# Nanobody replacements against FAD assembly factor SdhE

Target, SdhE from Hyphomicrobiales: MTLHDPHETRRKRLLWRATRRGIKEMDLIVGGFAAANLAGMDSDTLDAFERLLDIPDTDLLAYATNQATIPLHLKSALLEAVLVFRPDVTR

Starting nanobody, numbered sequentially along the chain: QVQLQESGGGLVQAGGSLKLSCTASGLTARILVMGWFRQIARKKREFVASIDVLSDKTNYLDSVKGRFIISRDDAKNTLYLQMNSLKPEDTAVYYCAAALRLYNPRDAENYDYWGQGTQVTVSS

The two are predicted to dock like this:
Amino acid sequence: MTLHDPHETRRKRLLWRATRRGIKEMDLIVGGFAAANLAGMDSDTLDAFERLLDIPDTDLLAYATNQATIPLHLKSALLEAVLVFRPDVTR
Amino acid sequence: QVQLQESGGGLVQAGGSLKLSCTASGLTARILVMGWFRQIARKKREFVASIDVLSDKTNYLDSVKGRFIISRDDAKNTLYLQMNSLKPEDTAVYYCAAALRLYNPRDAENYDYWGQGTQVTVSS
């Protein structure tokens, strides 16, 4: 049974944004997380992911490498899951 | 590198209650879905319940809705299954499972790590 996904176009746009960051490390981490998980995100999680993509790449890289602390107003379970994602860690 | 350990199984009379626990250790920050499955001898593992770590959205097998409640305590890295109004057909080995990806949580093949199981026996 094939189910229609009402967010299909949005997921494609967010995947494009996540993989076109301009910093290679962020393409791999954010883009890899998106490629693996966008299909499973509900509407509220998609909203949160879209806001996450507005964070500047240099800030995201600093958080991912522990060069800066995530500001309290940006902390979320989603951001933390993205920052610990590693594309070469497979089952 | 995630280890899961179930506890709380046992023998209970029909209509009774049990609460199962599953403690996770290791690289638990990467877990995105946790779930409970059950298995009766010679049958496939049957989906029981799941919880999405990012959204707290839950899913249940239709036959357990309203009787079973999945929950988690993030500070303790512990998943729970409160089982109420138990029936003899709920008798099974119950497994805790964890997934690193947001795939369909009802499919056992999408789960990366499994516990050893805890026996639940419901007598009439």

Every structure and every statement about binding here came from computation, not measurement.

## 1. R101->I

Computed binding went down with R101->I. The CDR3 arginine had rested against A36 in a target helix, whereas the mutant could not be placed reliably on the target. The starting design remained the current lead.

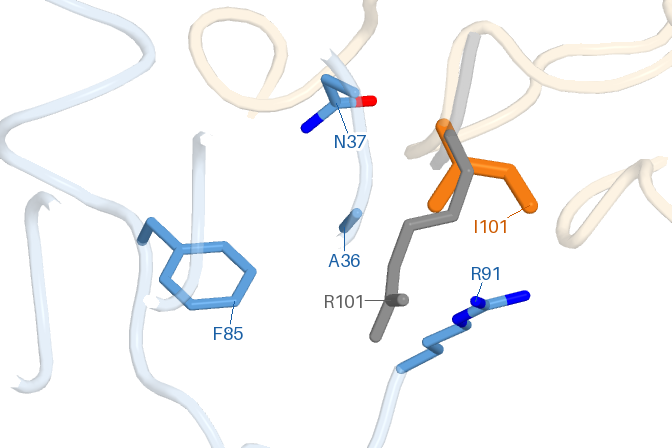
R101->I beside target A36, N37, F85 and R91, with the old side chain gray, the new one orange and target residues blue. Each close-up shows one of several predicted models, with close polar atoms joined by dashes; the text goes by what most predictions agree on, which may be fewer bonds.

## 2. L100->T

L100->T was predicted to diminish binding. This CDR3 leucine had only grazed target N37, yet the smaller, polar threonine left no dependable model of the complex. The leucine may have helped shape its own loop.

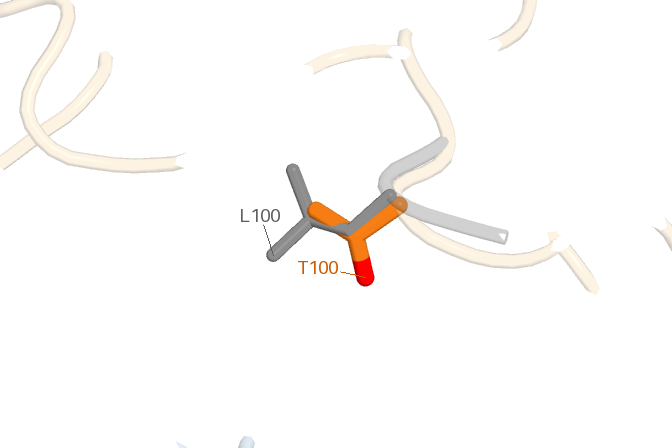
L100->T laid onto the earlier pose, with no target residue close enough to draw.

## 3. R30->Y

The R30->Y mutant was predicted to destabilize the complex. In CDR1, the flexible arginine had lain against target V89. With a rigid aromatic ring there, the nanobody's placement became uncertain.

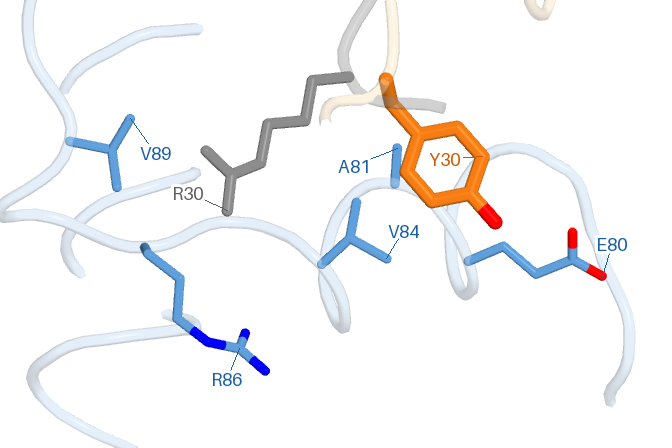
R30->Y overlaid on the earlier pose, near target V84, R86 and V89.

## 4. L32->W + S55->Y + Y103->V

Together, L32->W + S55->Y + Y103->V lowered computed binding. The old contacts were all light: binder L32 with target F33, N37 and A81, binder S55 with target D42 and T45, and binder Y103 with target A36. No convincing complex emerged. The new rings may have crowded the interface, but no replacement could be singled out.

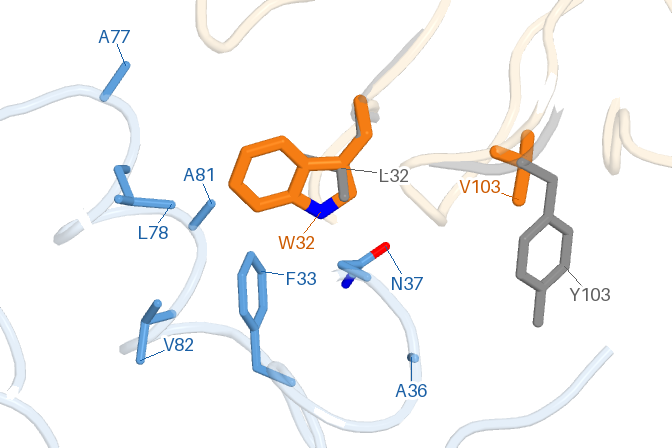
L32->W and Y103->V overlaid on the earlier pose, near target F33, A36, N37 and A81.

## 5. L102->F + Y111->D + Y113->V

Computed binding fell with L102->F + Y111->D + Y113->V, all in CDR3. L102 had nestled against target N37 and G40 and made a backbone hydrogen bond to N37, while neither tyrosine had a lasting target contact. The mutant lacked a trustworthy placement, perhaps because phenylalanine fitted poorly or because the tyrosines had supported the loop.

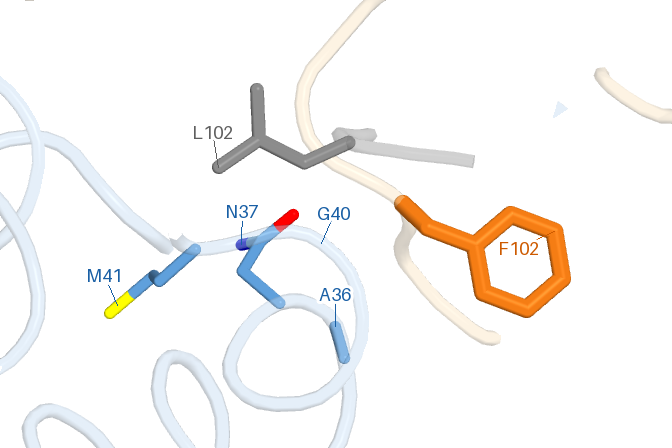
L102->F overlaid on the earlier pose, with target A36, N37, G40 and M41.

## 6. L54->N

L54->N was predicted to destabilize the complex. The CDR2 leucine had sat against the helical target residues A77 and L78, and the mutant found no clear binding position. Asparagine is similar in size, but its polar amide was probably a poor partner for these nonpolar side chains.

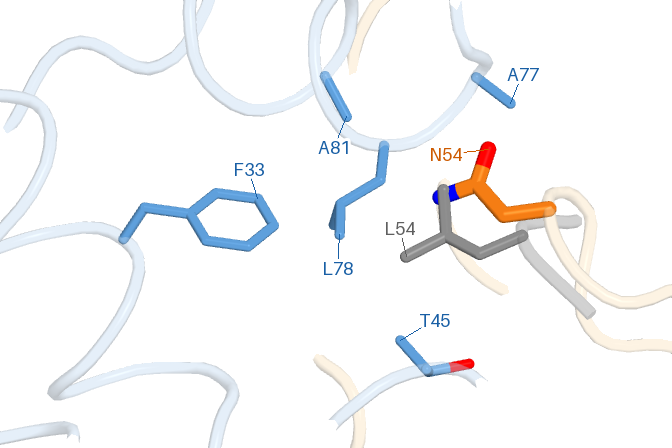
L54->N overlaid on the earlier pose, near target T45, A77 and L78.

## 7. Y103->L

Y103->L was predicted to boost binding, and this mutant became the current lead. The CDR3 tyrosine had only brushed target A36, and the leucine made no persistent target contact. Contacts at this position therefore did not explain the gain.

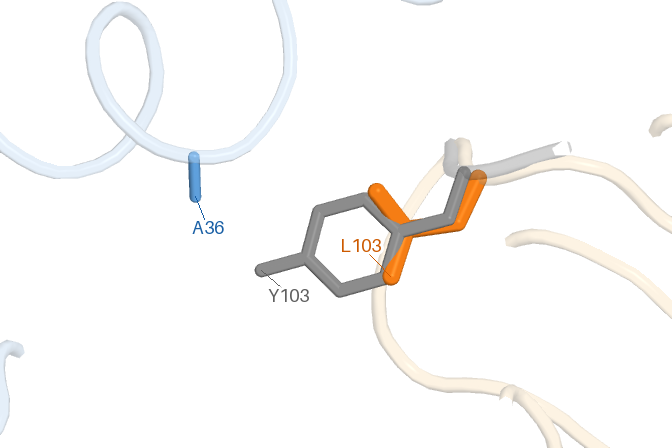
Y103->L beside target A36.

## 8. R30->A + V33->I + E109->S

Computed binding went up sharply with R30->A + V33->I + E109->S, and all three joined Y103->L in the current lead. In the preceding lead, binder R30 had touched target V84 and hydrogen-bonded to its backbone, but had also pressed against the positively charged target R86. Alanine kept just a faint contact with V84. Binder positions 33 and 109 had no steady partner before or after.

Elsewhere, binder K57 gained a salt bridge to target D42, and binder L102 reached target M41. Relief of charge repulsion may have let the nanobody settle better, although none of the three replacements was tested alone.

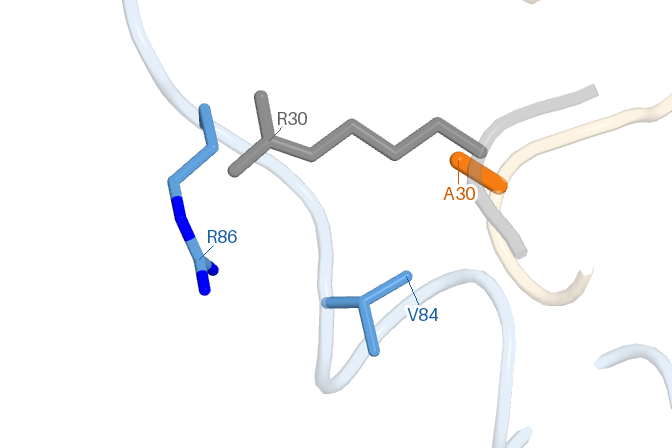
R30->A with target V84 and R86.

## 9. D56->G + T58->L + R101->I

D56->G + T58->L + R101->I left computed binding essentially unchanged and was not carried forward. Isoleucine leaned on target A36 as arginine had, and CDR2 positions 56 and 58 made no regular target contact in either form. The salt bridge from binder K57 to target D42 disappeared without an evident net cost.

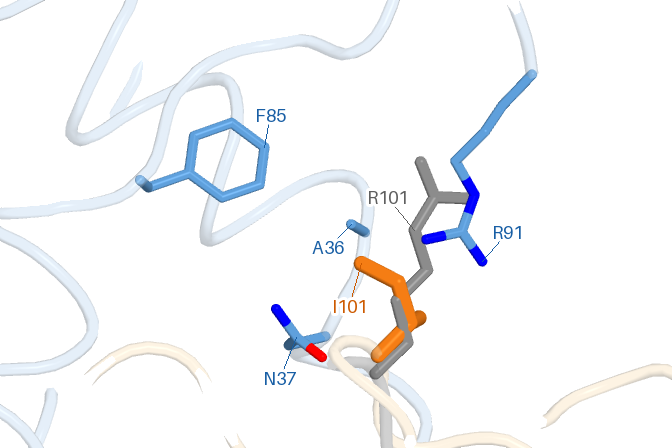
R101->I with target A36, N37, F85 and R91.

## 10. R101->I

Made alone in the current lead, R101->I was predicted to diminish binding greatly. Arginine's contact with target A36 gave way to an uncertain placement, as in mutant 1. The comparison suggested that the CDR2 replacements in mutant 9 had somehow compensated for the isoleucine.

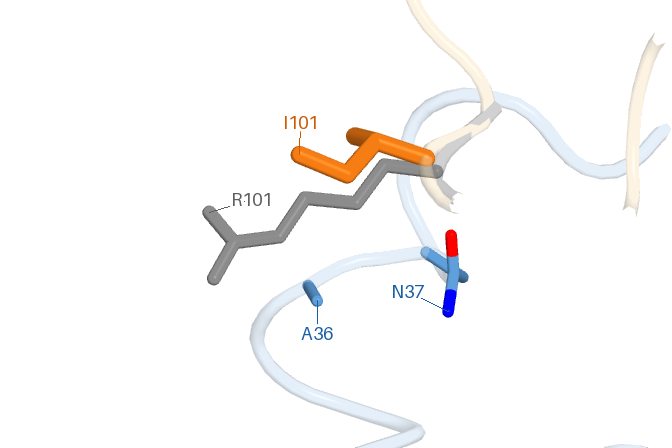
R101->I overlaid on the earlier pose, beside target A36 and N37.

## 11. K57->Q

Computed binding dropped steeply with K57->Q. The CDR2 lysine had paired with D42 in a target loop, while neutral glutamine held no target contact. Losing the salt bridge was the likely cause, though mutant 9 showed that a different set of surrounding residues could do without it.

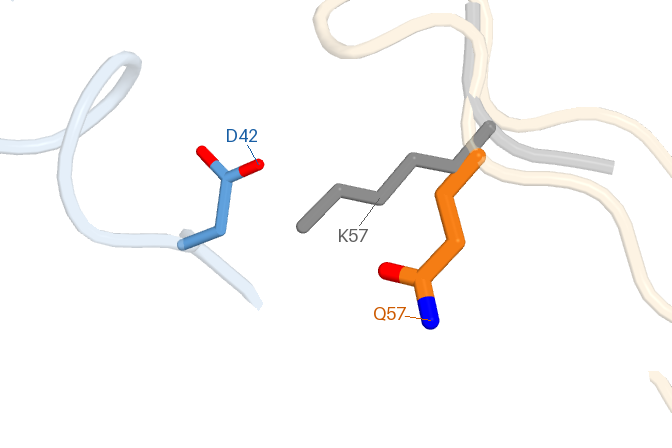
K57->Q beside target D42.

## 12. A29->Y + L54->V + S55->G

A29->Y + L54->V + S55->G was predicted to destabilize the complex severely. Binder A29 had fitted against target V84, binder L54 had covered target T45, A77 and L78, and binder S55 had skimmed target D42 and T45. The mutant's placement was unreliable. Added bulk in CDR1, valine's shorter reach and glycine's flexibility could each have contributed.

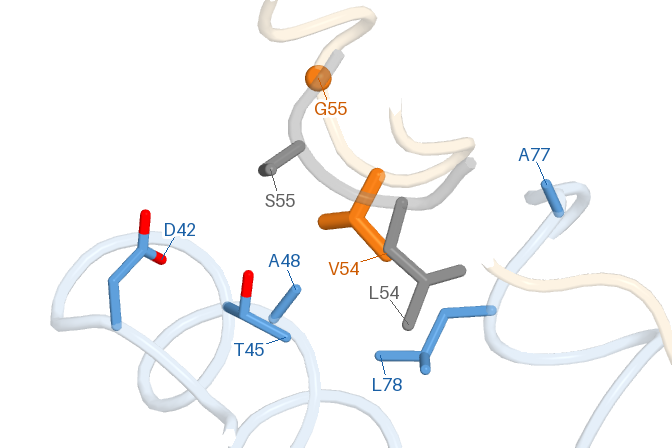
L54->V and S55->G near target D42, T45, A77 and L78.

## 13. L54->F

With L54->F, computed binding went far down. Leucine's fit against target T45, A77 and L78 was replaced by no credible arrangement. Since asparagine had also fared poorly, this patch seemed to require the right shape as well as a nonpolar side chain.

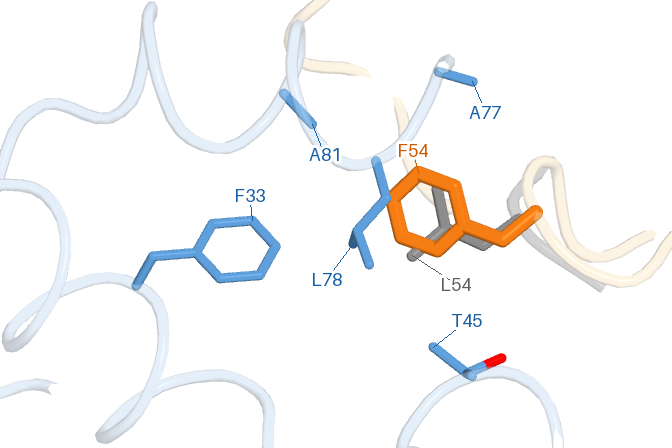
L54->F among target F33, T45, A77, L78 and A81.

## 14. A29->Y

On its own, A29->Y was predicted to diminish binding substantially. Where alanine had met target V84, tyrosine lay against target R86, and binder A30 picked up target A81. The large ring apparently shifted CDR1 into a less favorable position.

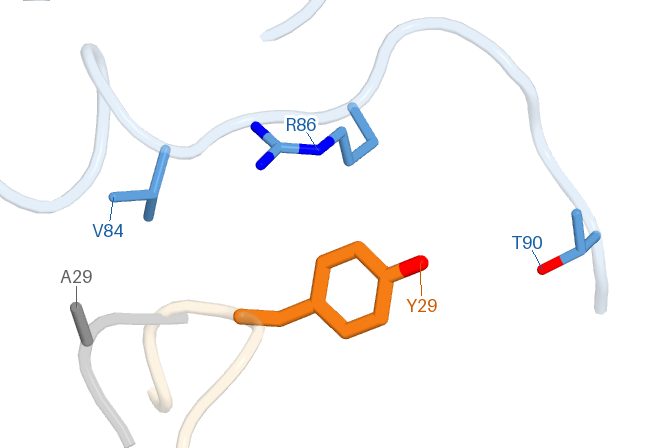
A29->Y with target V84, R86 and T90, the old binder laid onto the new pose.

## 15. L100->H

L100->H brought a large fall in computed binding. Histidine, like leucine, only grazed target N37, but binder A29 lost target V84 while binder A30 gained target A81. As with threonine earlier, a more polar residue may have disturbed the loop arrangement, here with effects reaching CDR1.

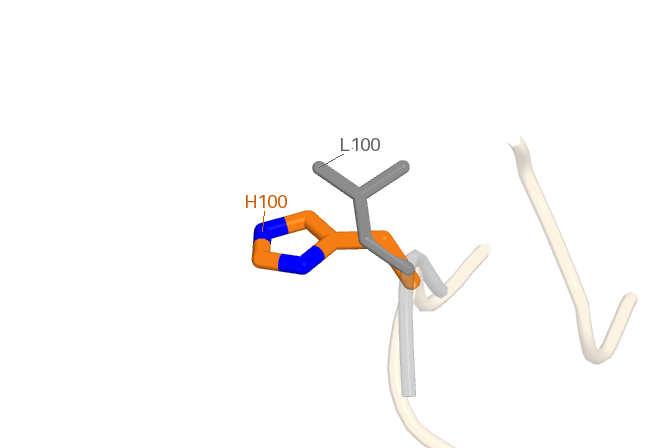
L100->H, with no target residue near enough to show.

## 16. A29->K + L100->V + A108->E

The A29->K + L100->V + A108->E mutant was predicted to destabilize the complex strongly. Lysine gave up alanine's contact with target V84 and found no stable substitute. Valine still brushed target N37, and position 108 remained without a regular partner. Binder A30 gained target A81, while binder L102 lost target M41. The CDR1 pattern echoed mutants 14 and 15, so either position 29 or 100 could have been responsible.

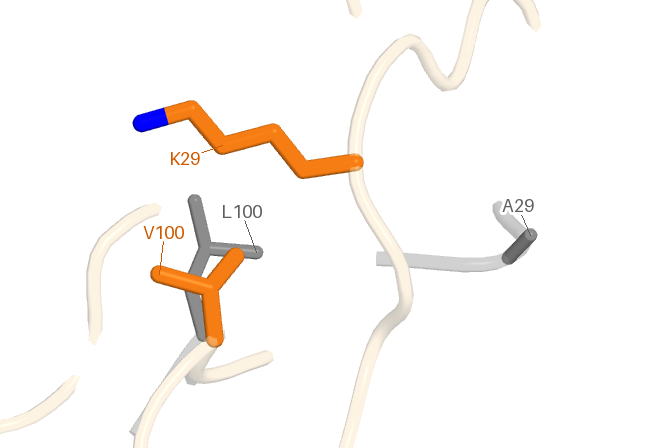
A29->K and L100->V, the old binder laid onto the new pose, with no target residue close enough to draw.

## 17. L27->W + A29->Y + L54->I

Computed binding went down with L27->W + A29->Y + L54->I. Binder L27 and A29 had both rested on target V84; tryptophan made no lasting contact, and tyrosine met target V89 instead. Isoleucine kept target A77 and L78 but missed T45, and binder L102 lost target M41. The decline was smaller than with A29->Y alone, for reasons the contacts did not reveal.

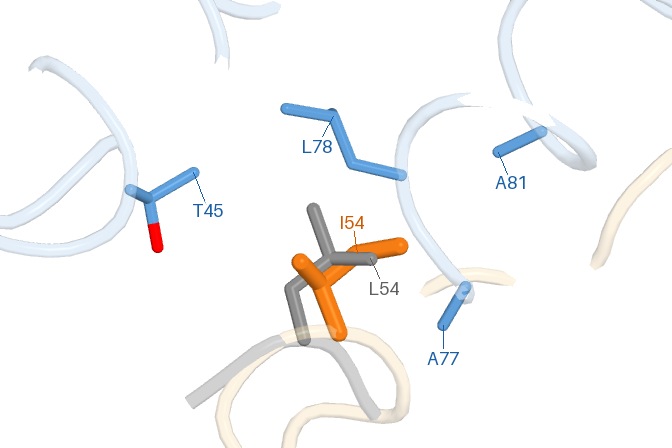
L54->I with target T45, A77, L78 and A81.

## 18. K57->P

K57->P was predicted to diminish binding drastically. It removed the charge that had paired with target D42, and the complex could no longer be modelled with confidence. Proline also restricts the backbone and may have distorted CDR2.

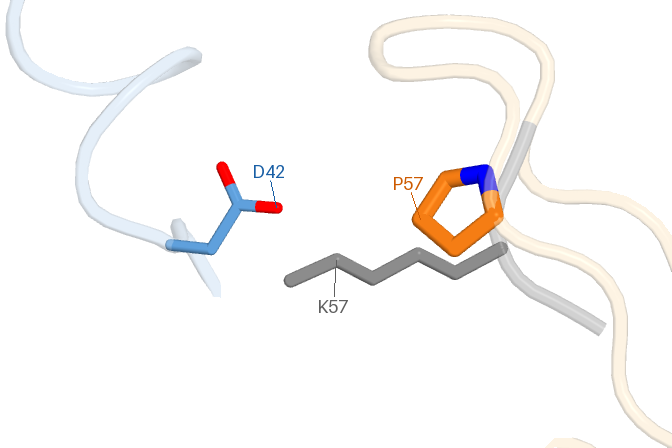
K57->P beside target D42.

## The final design and what the predictions favored

Mutant 8 was the best overall, carrying R30->A + V33->I + Y103->L + E109->S. Its computed binding was far above that of the starting design, and its interface was predicted with moderate confidence.

Final sequence: QVQLQESGGGLVQAGGSLKLSCTASGLTAAILIMGWFRQIARKKREFVASIDVLSDKTNYLDSVKGRFIISRDDAKNTLYLQMNSLKPEDTAVYYCAAALRLLNPRDASNYDYWGQGTQVTVSS

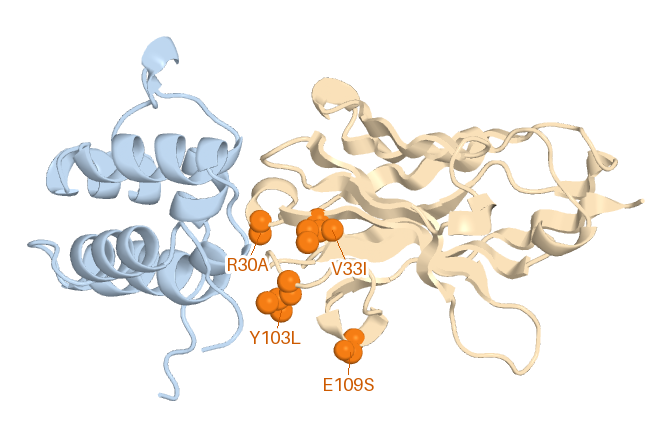
The whole final complex, with the target pale blue, the binder pale orange and side chains that differ from the start as orange spheres.

The predictions favored closely fitting nonpolar contacts supported by a charge pair. In CDR1, L27 and a small A29 sat on target V84, and L32 met target F33. In CDR2, leucine at 54 best suited target T45, A77 and L78, while a positive K57 paired with target D42. In CDR3, the long R101 side chain lay on target A36, and L102 covered target N37, G40 and M41, with a backbone hydrogen bond to N37. Leucine was also preferred at binder positions 100 and 103 despite little direct contact.

On the binder, the predictions argued against large side chains at 29, asparagine or phenylalanine at 54, uncharged residues at 57, polar residues at 100 and an unaccompanied R101->I. They also hinted that position 30 was best kept small and neutral near target R86, although that evidence came partly from a combined mutant.